# A nanobody against the chi subunit of DNA polymerase III

The surface this nanobody covers lies where a helix meets neighbouring strands and a loop, and it mixes hydrophobic side chains with mostly positive charges. It belongs to the chi subunit of DNA polymerase III from Alkalimarinus, shown here as what may be a single domain.

Target: MAKADFYILNNRDHGARLSFLARLVEKATKLGHRIYIHTNSSQQATEIDDYLWSYKIESFLPHNLSNNRDISAPVTIGHSKTCEHHNDLLINLASELPGFYKNFDRIAEIVIQDDIILKELRSHYRQIKGDGTEALIHDFRQT

Starting nanobody: QVQLQESGGGLVQPGGSLRLSCAASGTIFRTNDVGWYRQAPGKERELVASIDVFGETEYAESVEGRFTISRDNVKNTLYLQMNSLKPEDTAMYYCRDDTRNSWGQGTQVTVSS

Co-folded model of the target and the binder:
């Protein structure tokens, strides 16, 4: 049964969202997870790929775009309406909750205090709860 | 074990104000969907105001503009500020942690005409 994690940050900047994404990816890969990052478009996927590549000089975040097959890479970044061959951790950066989210053991949503992101992710939260999926809240608004 | 304790009810004249408080233990309001409900004699319990985990508030139409829900994260306490009270606001008011499906014992609000 899928479980959802909502990370609620105390920042409205999209840069803070990306910084948290990179830290989450780093932690999850160190714990042995295989990660699928869902984006709105191929353009966003490329932007995320570039960001993860450049994230902190001392950090190594192995990841893969679909330019060749690299089965050793624990992170895949995509934007497809369907998602086969991934079932561990979904990190959703898209405006809509993907219909395939229940195929994953865990789903992560990263919330910033931007009005658009808040509205979208509140809708995802309600959809996930309405589907009977457990939603866990990680509140960083106090730090 | 969740424990919710309401206070601040009482008798007030029409047009007056009251502030209800709900102190919680065994749960953390900041990360839960929480709210105030009320039940008048012979009527069903109804939502008055809620605040979700993201901080978004909702109000019953009959109280919008007059009542304000808020919470104090330090004290783990939920509030309902009730202004411009009317006789039809007379009811037992309950604090609820919607996430935990837990209810307080209620506090009586009486607005005498």
């Amino acid at each position: 049964m899928a479980k959802a994690d909502f990370y609620i940050l105390n920042n409205r900047d999209h840069g803070a969202r990306l910084s948290f994404l990179a830290r989450l990816v780093e932690k999850a890969t160190k714990l042995g997870h295989r990660i699928y990052i869902h984006t709105n478009s191929s353009q966003q996927a490329t932007e995320i790929d570039d960001y993860l590549w450049s994230y902190k000089i001392e950090s190594f975040l192995p990841h893969n775009l679909s330019n060749n097959r690299d089965i050793s890479a624990p992170v895949t970044i995509g934007h497809s309406k369907t998602c086969e061959h991934h079932n561990d951790l979904l990190i959703n950066l898209a405006s809509e909750l993907p219909g395939f989210y229940k195929n994953f053991d865990r789903i992560a949503e990263i919330v910033i205090q931007d009005d658009i992101i808040l509205k979208e992710l509140r809708s995802h939260y309600r959809q996930i709860k309405g589907d009977g999926t457990e939603a866990l809240i990680h509140d960083f608004r106090q730090t | 074990q969740v424990q919710l304790q309401e206070s601040g009810g009482g008798l007030v004249q029409p047009g007056g104000s009251l502030r209800l408080s709900c102190a919680a233990s065994g749960t953390i309001f900041r990360t839960n969907d929480v709210g105030w409900y009320r039940q008048a004699p012979g009527k069903e319990r109804e939502l008055v105001a809620s605040i979700d985990v993201f901080g978004e508030t909702e109000y019953a139409e009959s109280v919008e503009g007059r009542f304000t829900i808020s919470r104090d994260n330090v004290k783990n306490t939920l509030y309902l500020q009730m202004n411009s009270l009317k006789p039809e606001d007379t009811a037992m008011y309950y604090c609820r942690d919607d996430t935990r499906n837990s209810w307080g014992q209620g506090t009586q609000v009486t607005v005498s005409s």

Every structure and binding effect described here comes from computation, not from measurement. Numbering is sequential along each chain rather than following an antibody scheme. Each round mutates the nanobody that is the current lead, initially the starting design.

## The hydrophobic patch and its rim

Round 1 pairs p.Val53Gln with p.Glu58Tyr, both in CDR2. Per the model, they probably impair recognition of the target severely. In the lead, Val53 rests against target Tyr125 and Ile137 while its backbone hydrogen-bonds to target Arg141, and Glu58 forms a salt bridge with target Arg126. The mutant cannot be placed reliably, so its contacts are unknown, but it makes a hydrophobic position polar and removes a complementary charge.

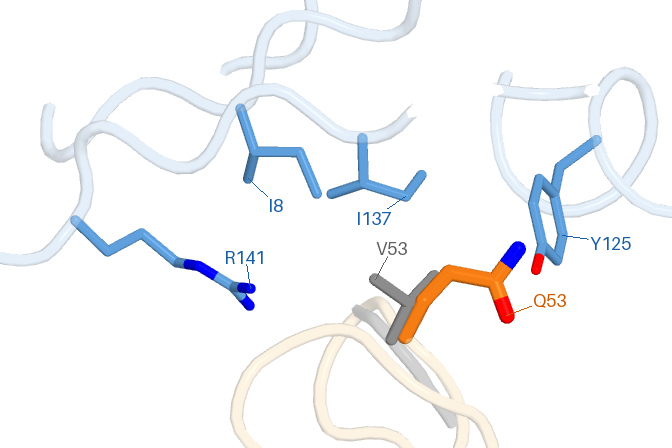
The p.Val53Gln site, overlaid on the lead's pose near target Tyr125, Ile137 and Arg141, with the old side chain gray, the new one orange and target residues blue. Throughout, dashed lines are the polar contacts of just the one model drawn; the text follows the consensus of the predictions, so the two can differ.

In round 2, under p.Val53Leu and p.Glu56Asp, predicted binding is much worse. The lead's Glu56 lies against target Arg122 and pairs with its charge. Both mutations conserve chemistry, yet no dependable pose emerges. Shape may matter here, since leucine is longer than valine and aspartate shorter than glutamate.

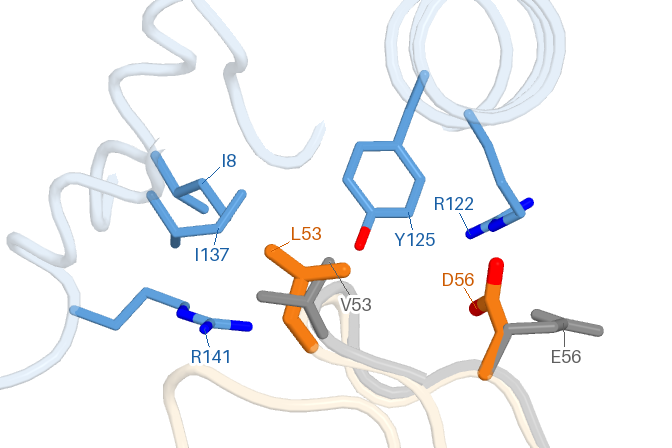
The p.Val53Leu and p.Glu56Asp side chains, superposed on the lead's pose beside target Arg122, Tyr125 and Ile137.

Round 3 combines p.Asp33Ala, p.Val53Asp, p.Phe54Ser and p.Gly55Glu. As far as predicted binding goes, the set is highly detrimental. In the lead, CDR1's Asp33 packs against and hydrogen-bonds to target Tyr125, and forms a salt bridge with target Lys129. Phe54 nestles among target Phe6, Ile8, Val111, Arg122 and Tyr125, while Gly55 only grazes target Arg141. The mutant's placement is uncertain, plausibly because so much hydrophobic surface disappears along with a salt bridge.

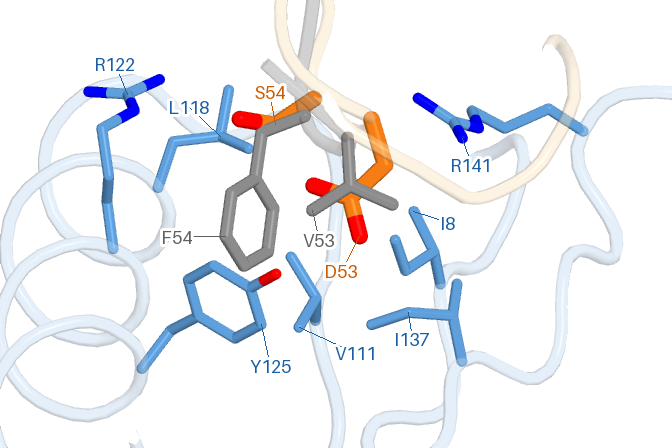
The p.Phe54Ser and p.Val53Asp sites, overlaid on the lead's pose among target Ile8, Val111, Tyr125 and Ile137.

Round 4 brings p.Arg30Lys and p.Glu58Asp. Honestly, this mutant looks like a step backward in the prediction. The lead's Arg30, in CDR1, touches target Asp139 and Gln142, pairs with the charge of that aspartate, and hydrogen-bonds through its backbone to target Arg141. Both mutations keep their charge but shorten the reach. That could strain salt bridges, though the pose is too uncertain to tell.

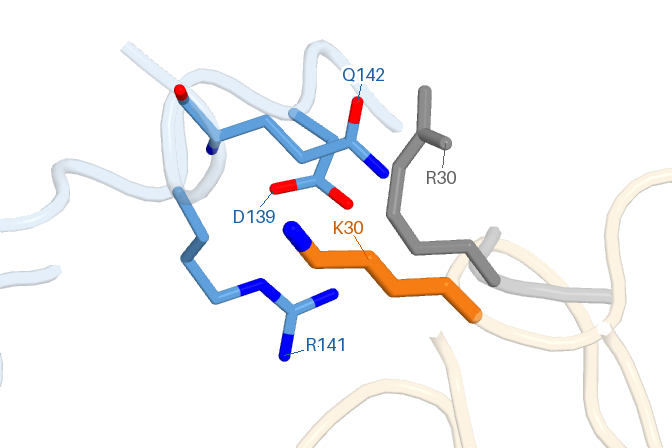
The p.Arg30Lys site beside target Asp139, Arg141 and Gln142.

Round 5 introduces p.Thr31Ile, p.Asp33Asn, p.Val53Asp and p.Phe54Leu. Per the model, recognition probably suffers badly. The lead's Thr31 sits against target Ile137 and Asp139; where isoleucine would sit is unresolved, as is the whole complex. Lost charge at 33, new charge at 53 and the missing ring at 54 are all possible causes.

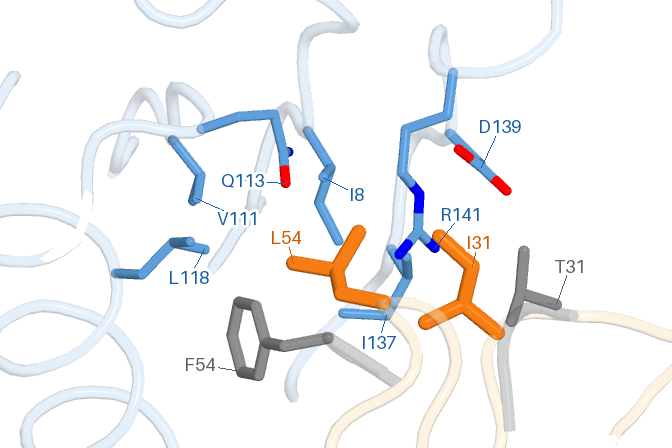
The p.Phe54Leu and p.Thr31Ile sites, superposed on the lead's pose near target Ile8, Val111, Ile137 and Asp139.

In round 6, under p.Val53Ala, p.Phe54Lys, p.Gly55Ser and p.Glu56Leu, binding is expected to be far worse. No trustworthy arrangement is found. Lysine would bring a positive charge into the hydrophobic patch, close to target Arg122, just as the acid paired with that arginine disappears.

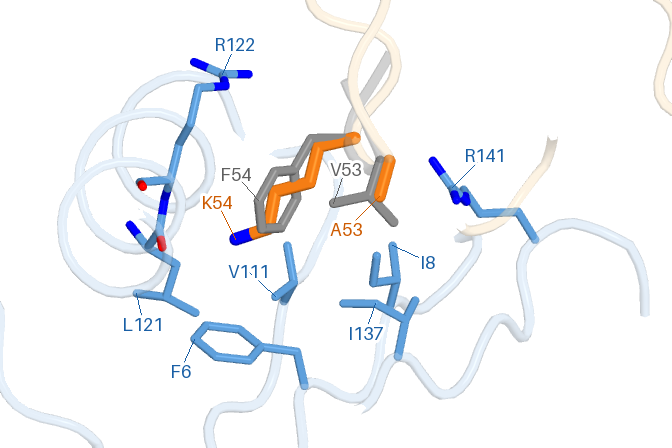
The p.Phe54Lys and p.Val53Ala sites, overlaid on the lead's pose near target Phe6, Val111, Arg122 and Ile137.

Round 7 makes p.Val53Trp and p.Phe54Trp. As far as modelled binding goes, the pair is strongly detrimental. Two adjacent indole rings may be too bulky for the space that valine and phenylalanine fill against target Tyr125, although without a credible pose crowding remains an inference.

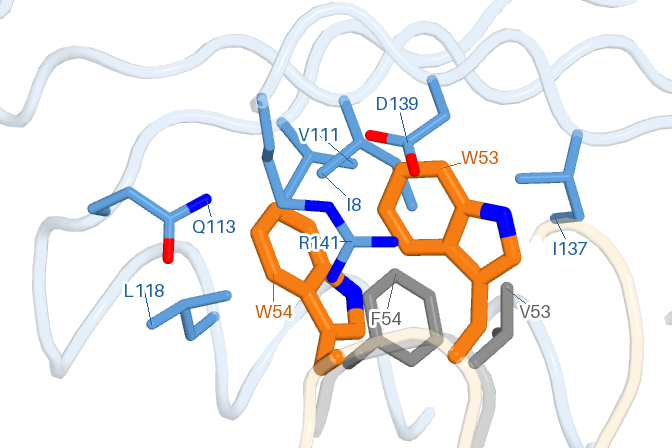
The p.Phe54Trp and p.Val53Trp side chains, superposed on the lead's pose near target Ile8, Val111 and Ile137.

Round 8 combines p.Asp33Asn, p.Phe54Gln, p.Glu56Asp and p.Glu58Gln. Honestly, the computed result looks like a long step backward. The binding mode is again undefined. The mutant neutralizes the acids that face target Lys129 and Arg126 and swaps the central ring for an amide, so several losses could add up.

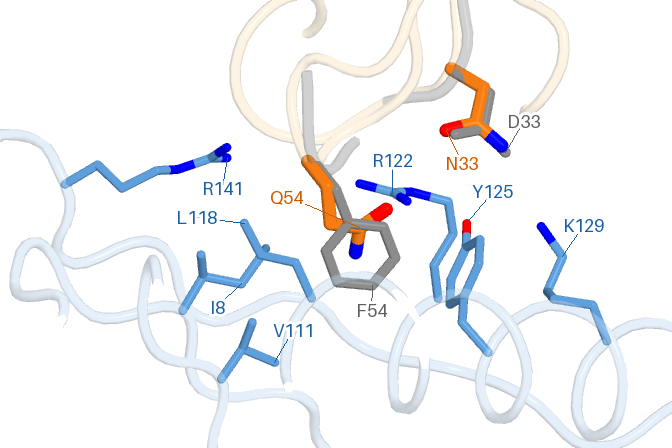
The p.Phe54Gln and p.Asp33Asn sites, overlaid on the lead's pose near target Val111, Arg122, Tyr125 and Lys129.

Round 9 pairs p.Asp33Glu with p.Phe54Val. Per the model, they probably impair recognition greatly. Valine is hydrophobic but unlikely to span the patch as phenylalanine does, and the longer acid may fit differently against target Tyr125 and Lys129. Neither idea can be checked, because the mutant has no convincing placement.

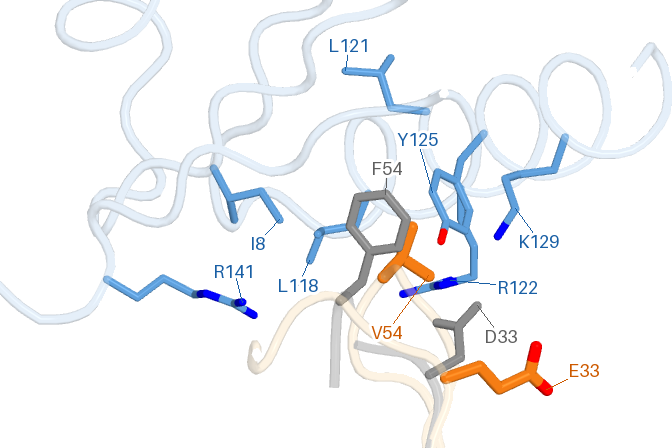
The p.Phe54Val and p.Asp33Glu sites, superposed on the lead's pose near target Leu121, Tyr125 and Lys129.

In round 10, under p.Val53Pro alone, predicted binding is better. Proline keeps valine's contacts with target Tyr125 and Ile137 and the backbone hydrogen bond to target Arg141. Nearby, Phe54 trades target Ile8 for target Leu121, and Arg30 stops packing against target Asp139. Proline's ring restricts the backbone, so it may hold CDR2 in a suitable shape while staying compact and nonpolar. This mutant becomes the current lead.

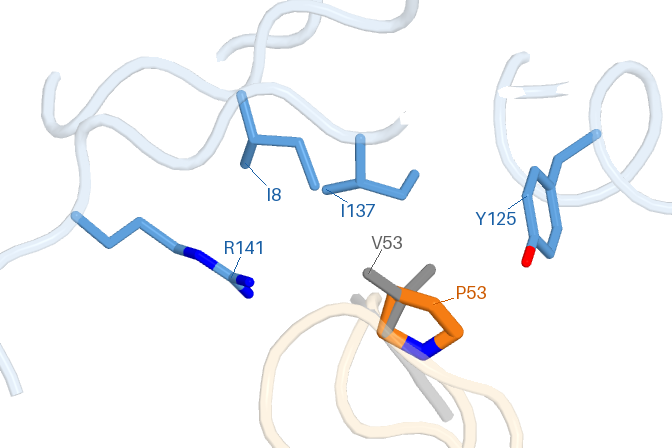
The p.Val53Pro site against target Tyr125, Ile137 and Arg141.

## Around target Arg122 and Arg141

Round 11 adds p.Gly55Asp and p.Glu56Tyr. As far as predicted binding goes, the pair is beneficial. Gly55 has no lasting contact, whereas Asp55 forms a salt bridge with target Arg141. Glu56 in this lead only packs against target Arg122, and tyrosine does likewise with a broad ring well suited to an arginine neighbour. Elsewhere, the nanobody's Asp52 loses its salt bridge to target Arg126, and Arg30 comes up against the like charge of target Arg141. Either mutation could account for the gain, and both are carried forward.

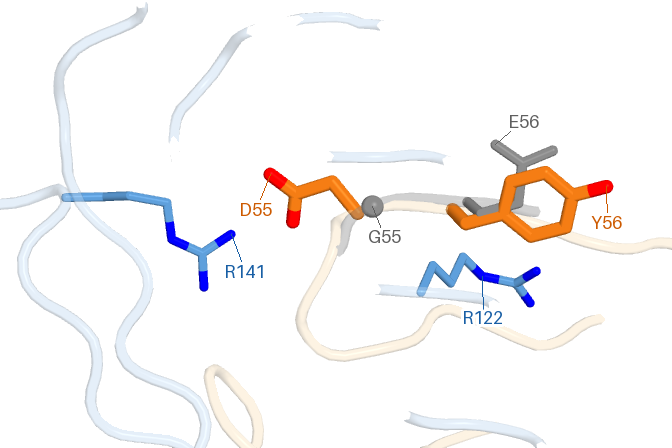
The p.Glu56Tyr and p.Gly55Asp sites with target Arg122 and Arg141.

Round 12 makes p.Arg30Trp. Honestly, the modelled mutant looks like a major step backward. Arg30 has a salt bridge with target Asp139 and lies against target Arg141, while tryptophan merely brushes both. The nanobody's framework Arg71 also ends up near target Arg141. A bulky ring seems a poor substitute for a polar partner to the aspartate.

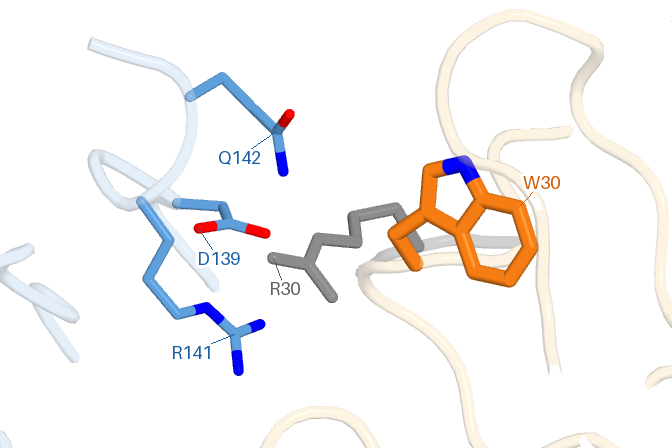
The p.Arg30Trp site near target Asp139, Arg141 and Gln142.

Round 13 makes p.Tyr56Arg. Per the model, it probably impairs recognition. The new arginine still lies along target Arg122, as tyrosine does, but now two positive charges sit together, and repulsion is the likely cost.

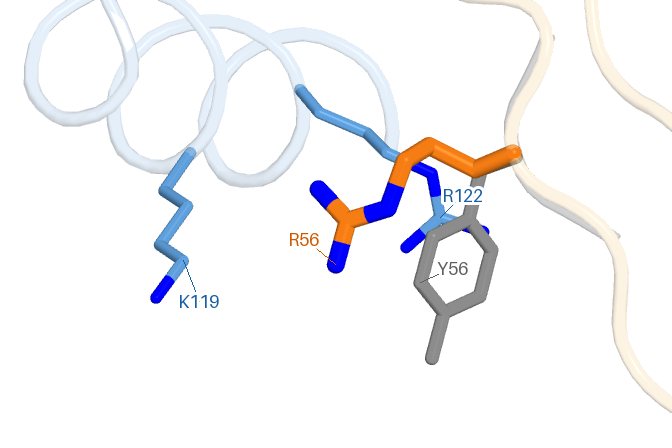
The p.Tyr56Arg site beside target Lys119 and Arg122.

In round 14, under p.Phe54Asp, computed binding is far worse. The lead's ring touches target Phe6, Val111, Leu121, Arg122 and Tyr125, and with aspartate the model cannot settle on a complex. This single mutation isolates position 54: even beside an arginine, the site appears to need hydrophobic bulk more than an opposite charge.

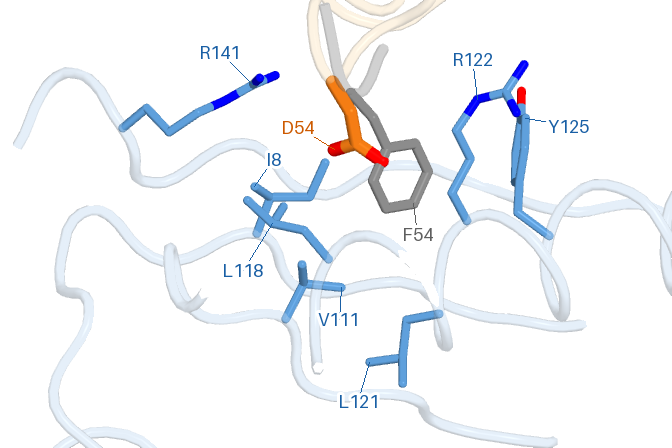
The p.Phe54Asp site, overlaid on the lead's pose among target Val111, Leu121, Arg122 and Tyr125.

## The edges at target Asp139 and Lys129

Round 15 combines p.Phe29Leu, p.Arg30Ser, p.Asn32His and p.Thr99Asp. As far as modelled binding goes, the set is beneficial. Ser30 hydrogen-bonds to target Asp139 in place of the salt bridge, and no longer sets a positive charge beside target Arg141. In CDR3, Thr99 scarcely reaches target Lys129, but Asp99 forms a salt bridge with it. Positions 29 and 32 make no sustained contact before or after.

Elsewhere, Asp52 regains target Arg126, Asp33 stops packing against target Tyr125, Glu58 loses a salt bridge it has by now with target Arg122, and Arg71 approaches target Arg141. Better charge matching is a plausible explanation, though no mutation can be credited separately. All four enter the current lead.

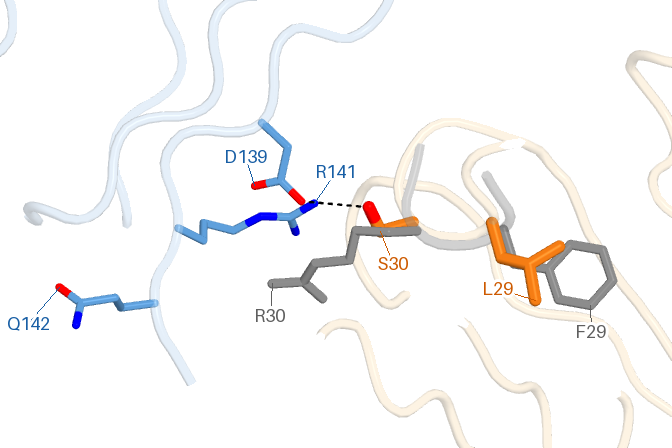
The p.Arg30Ser and p.Phe29Leu sites, shown with target Asp139, Arg141 and Gln142.

Round 16 introduces p.Ser30Gly, p.Asp33His, p.Tyr56Phe and p.Asp99Asn. Honestly, the prediction looks like a large step backward. Gly30 makes a backbone hydrogen bond to target Arg141 but lacks serine's bond to target Asp139. His33 loses the aspartate's salt bridges to target Arg126 and Lys129, Asn99 only skims target Tyr125 and Lys129, and Asp52 lets go of target Arg126.

Packing actually spreads: Phe56 adds target Leu118 and Lys119 to Arg122, and Phe54 reaches target Ile8 and Ile137. That apparently cannot offset the lost polar contacts, and the lead stays unchanged.

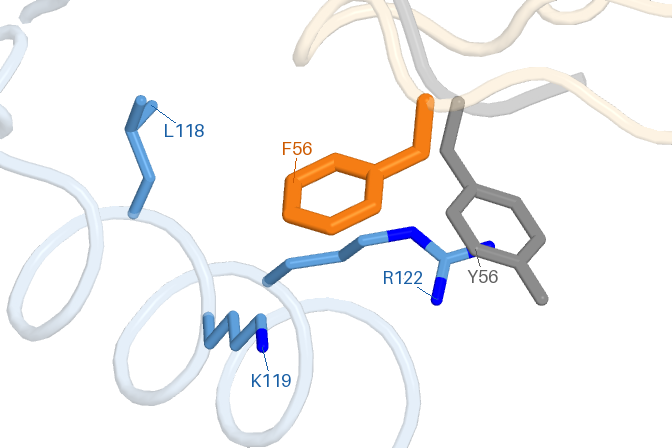
The p.Tyr56Phe site against target Leu118, Lys119 and Arg122.

## The whole interface

The best design is the round 15 lead, carrying p.Phe29Leu, p.Arg30Ser, p.Asn32His, p.Val53Pro, p.Gly55Asp, p.Glu56Tyr and p.Thr99Asp. It is predicted to bind far better than the starting nanobody, and its interface is modelled with confidence.

Final nanobody: QVQLQESGGGLVQPGGSLRLSCAASGTILSTHDVGWYRQAPGKERELVASIDPFDYTEYAESVEGRFTISRDNVKNTLYLQMNSLKPEDTAMYYCRDDDRNSWGQGTQVTVSS

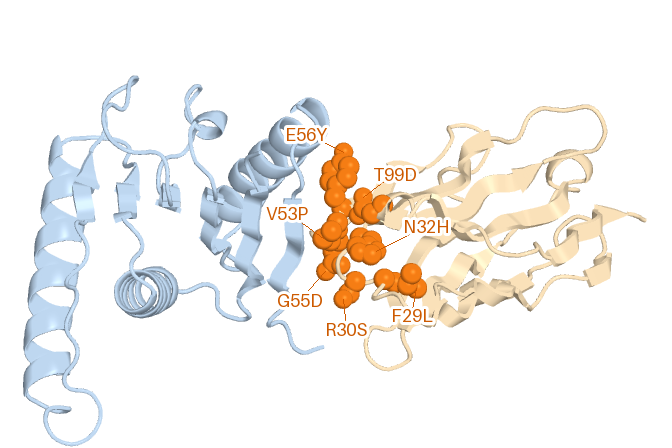
The whole final complex, with the target pale blue, the nanobody pale orange and side chains that differ from the start as orange spheres.

The predictions favor a closely fitted hydrophobic centre in CDR2. Phe54 covers target Phe6, Val111, Leu121, Arg122 and Tyr125, and every variant replacing it fares much worse, although only aspartate is tested alone. Compact Pro53 meets target Tyr125 and Ile137, with Thr31 also resting on that isoleucine, and Tyr56 lies along target Arg122.

Around this centre, they favor acids facing the target's positive rim: Asp33 for Arg126 and Lys129, Asp52 for Arg122 and Arg126, Asp55 for Arg141, and Asp99 for Lys129. At nanobody position 30, they favor a polar partner for target Asp139, such as serine. The changes to avoid, on these predictions, are replacing the ring at 54, putting tryptophan at 30 or a positive charge at 56, and giving up the rim's salt bridges for extra packing.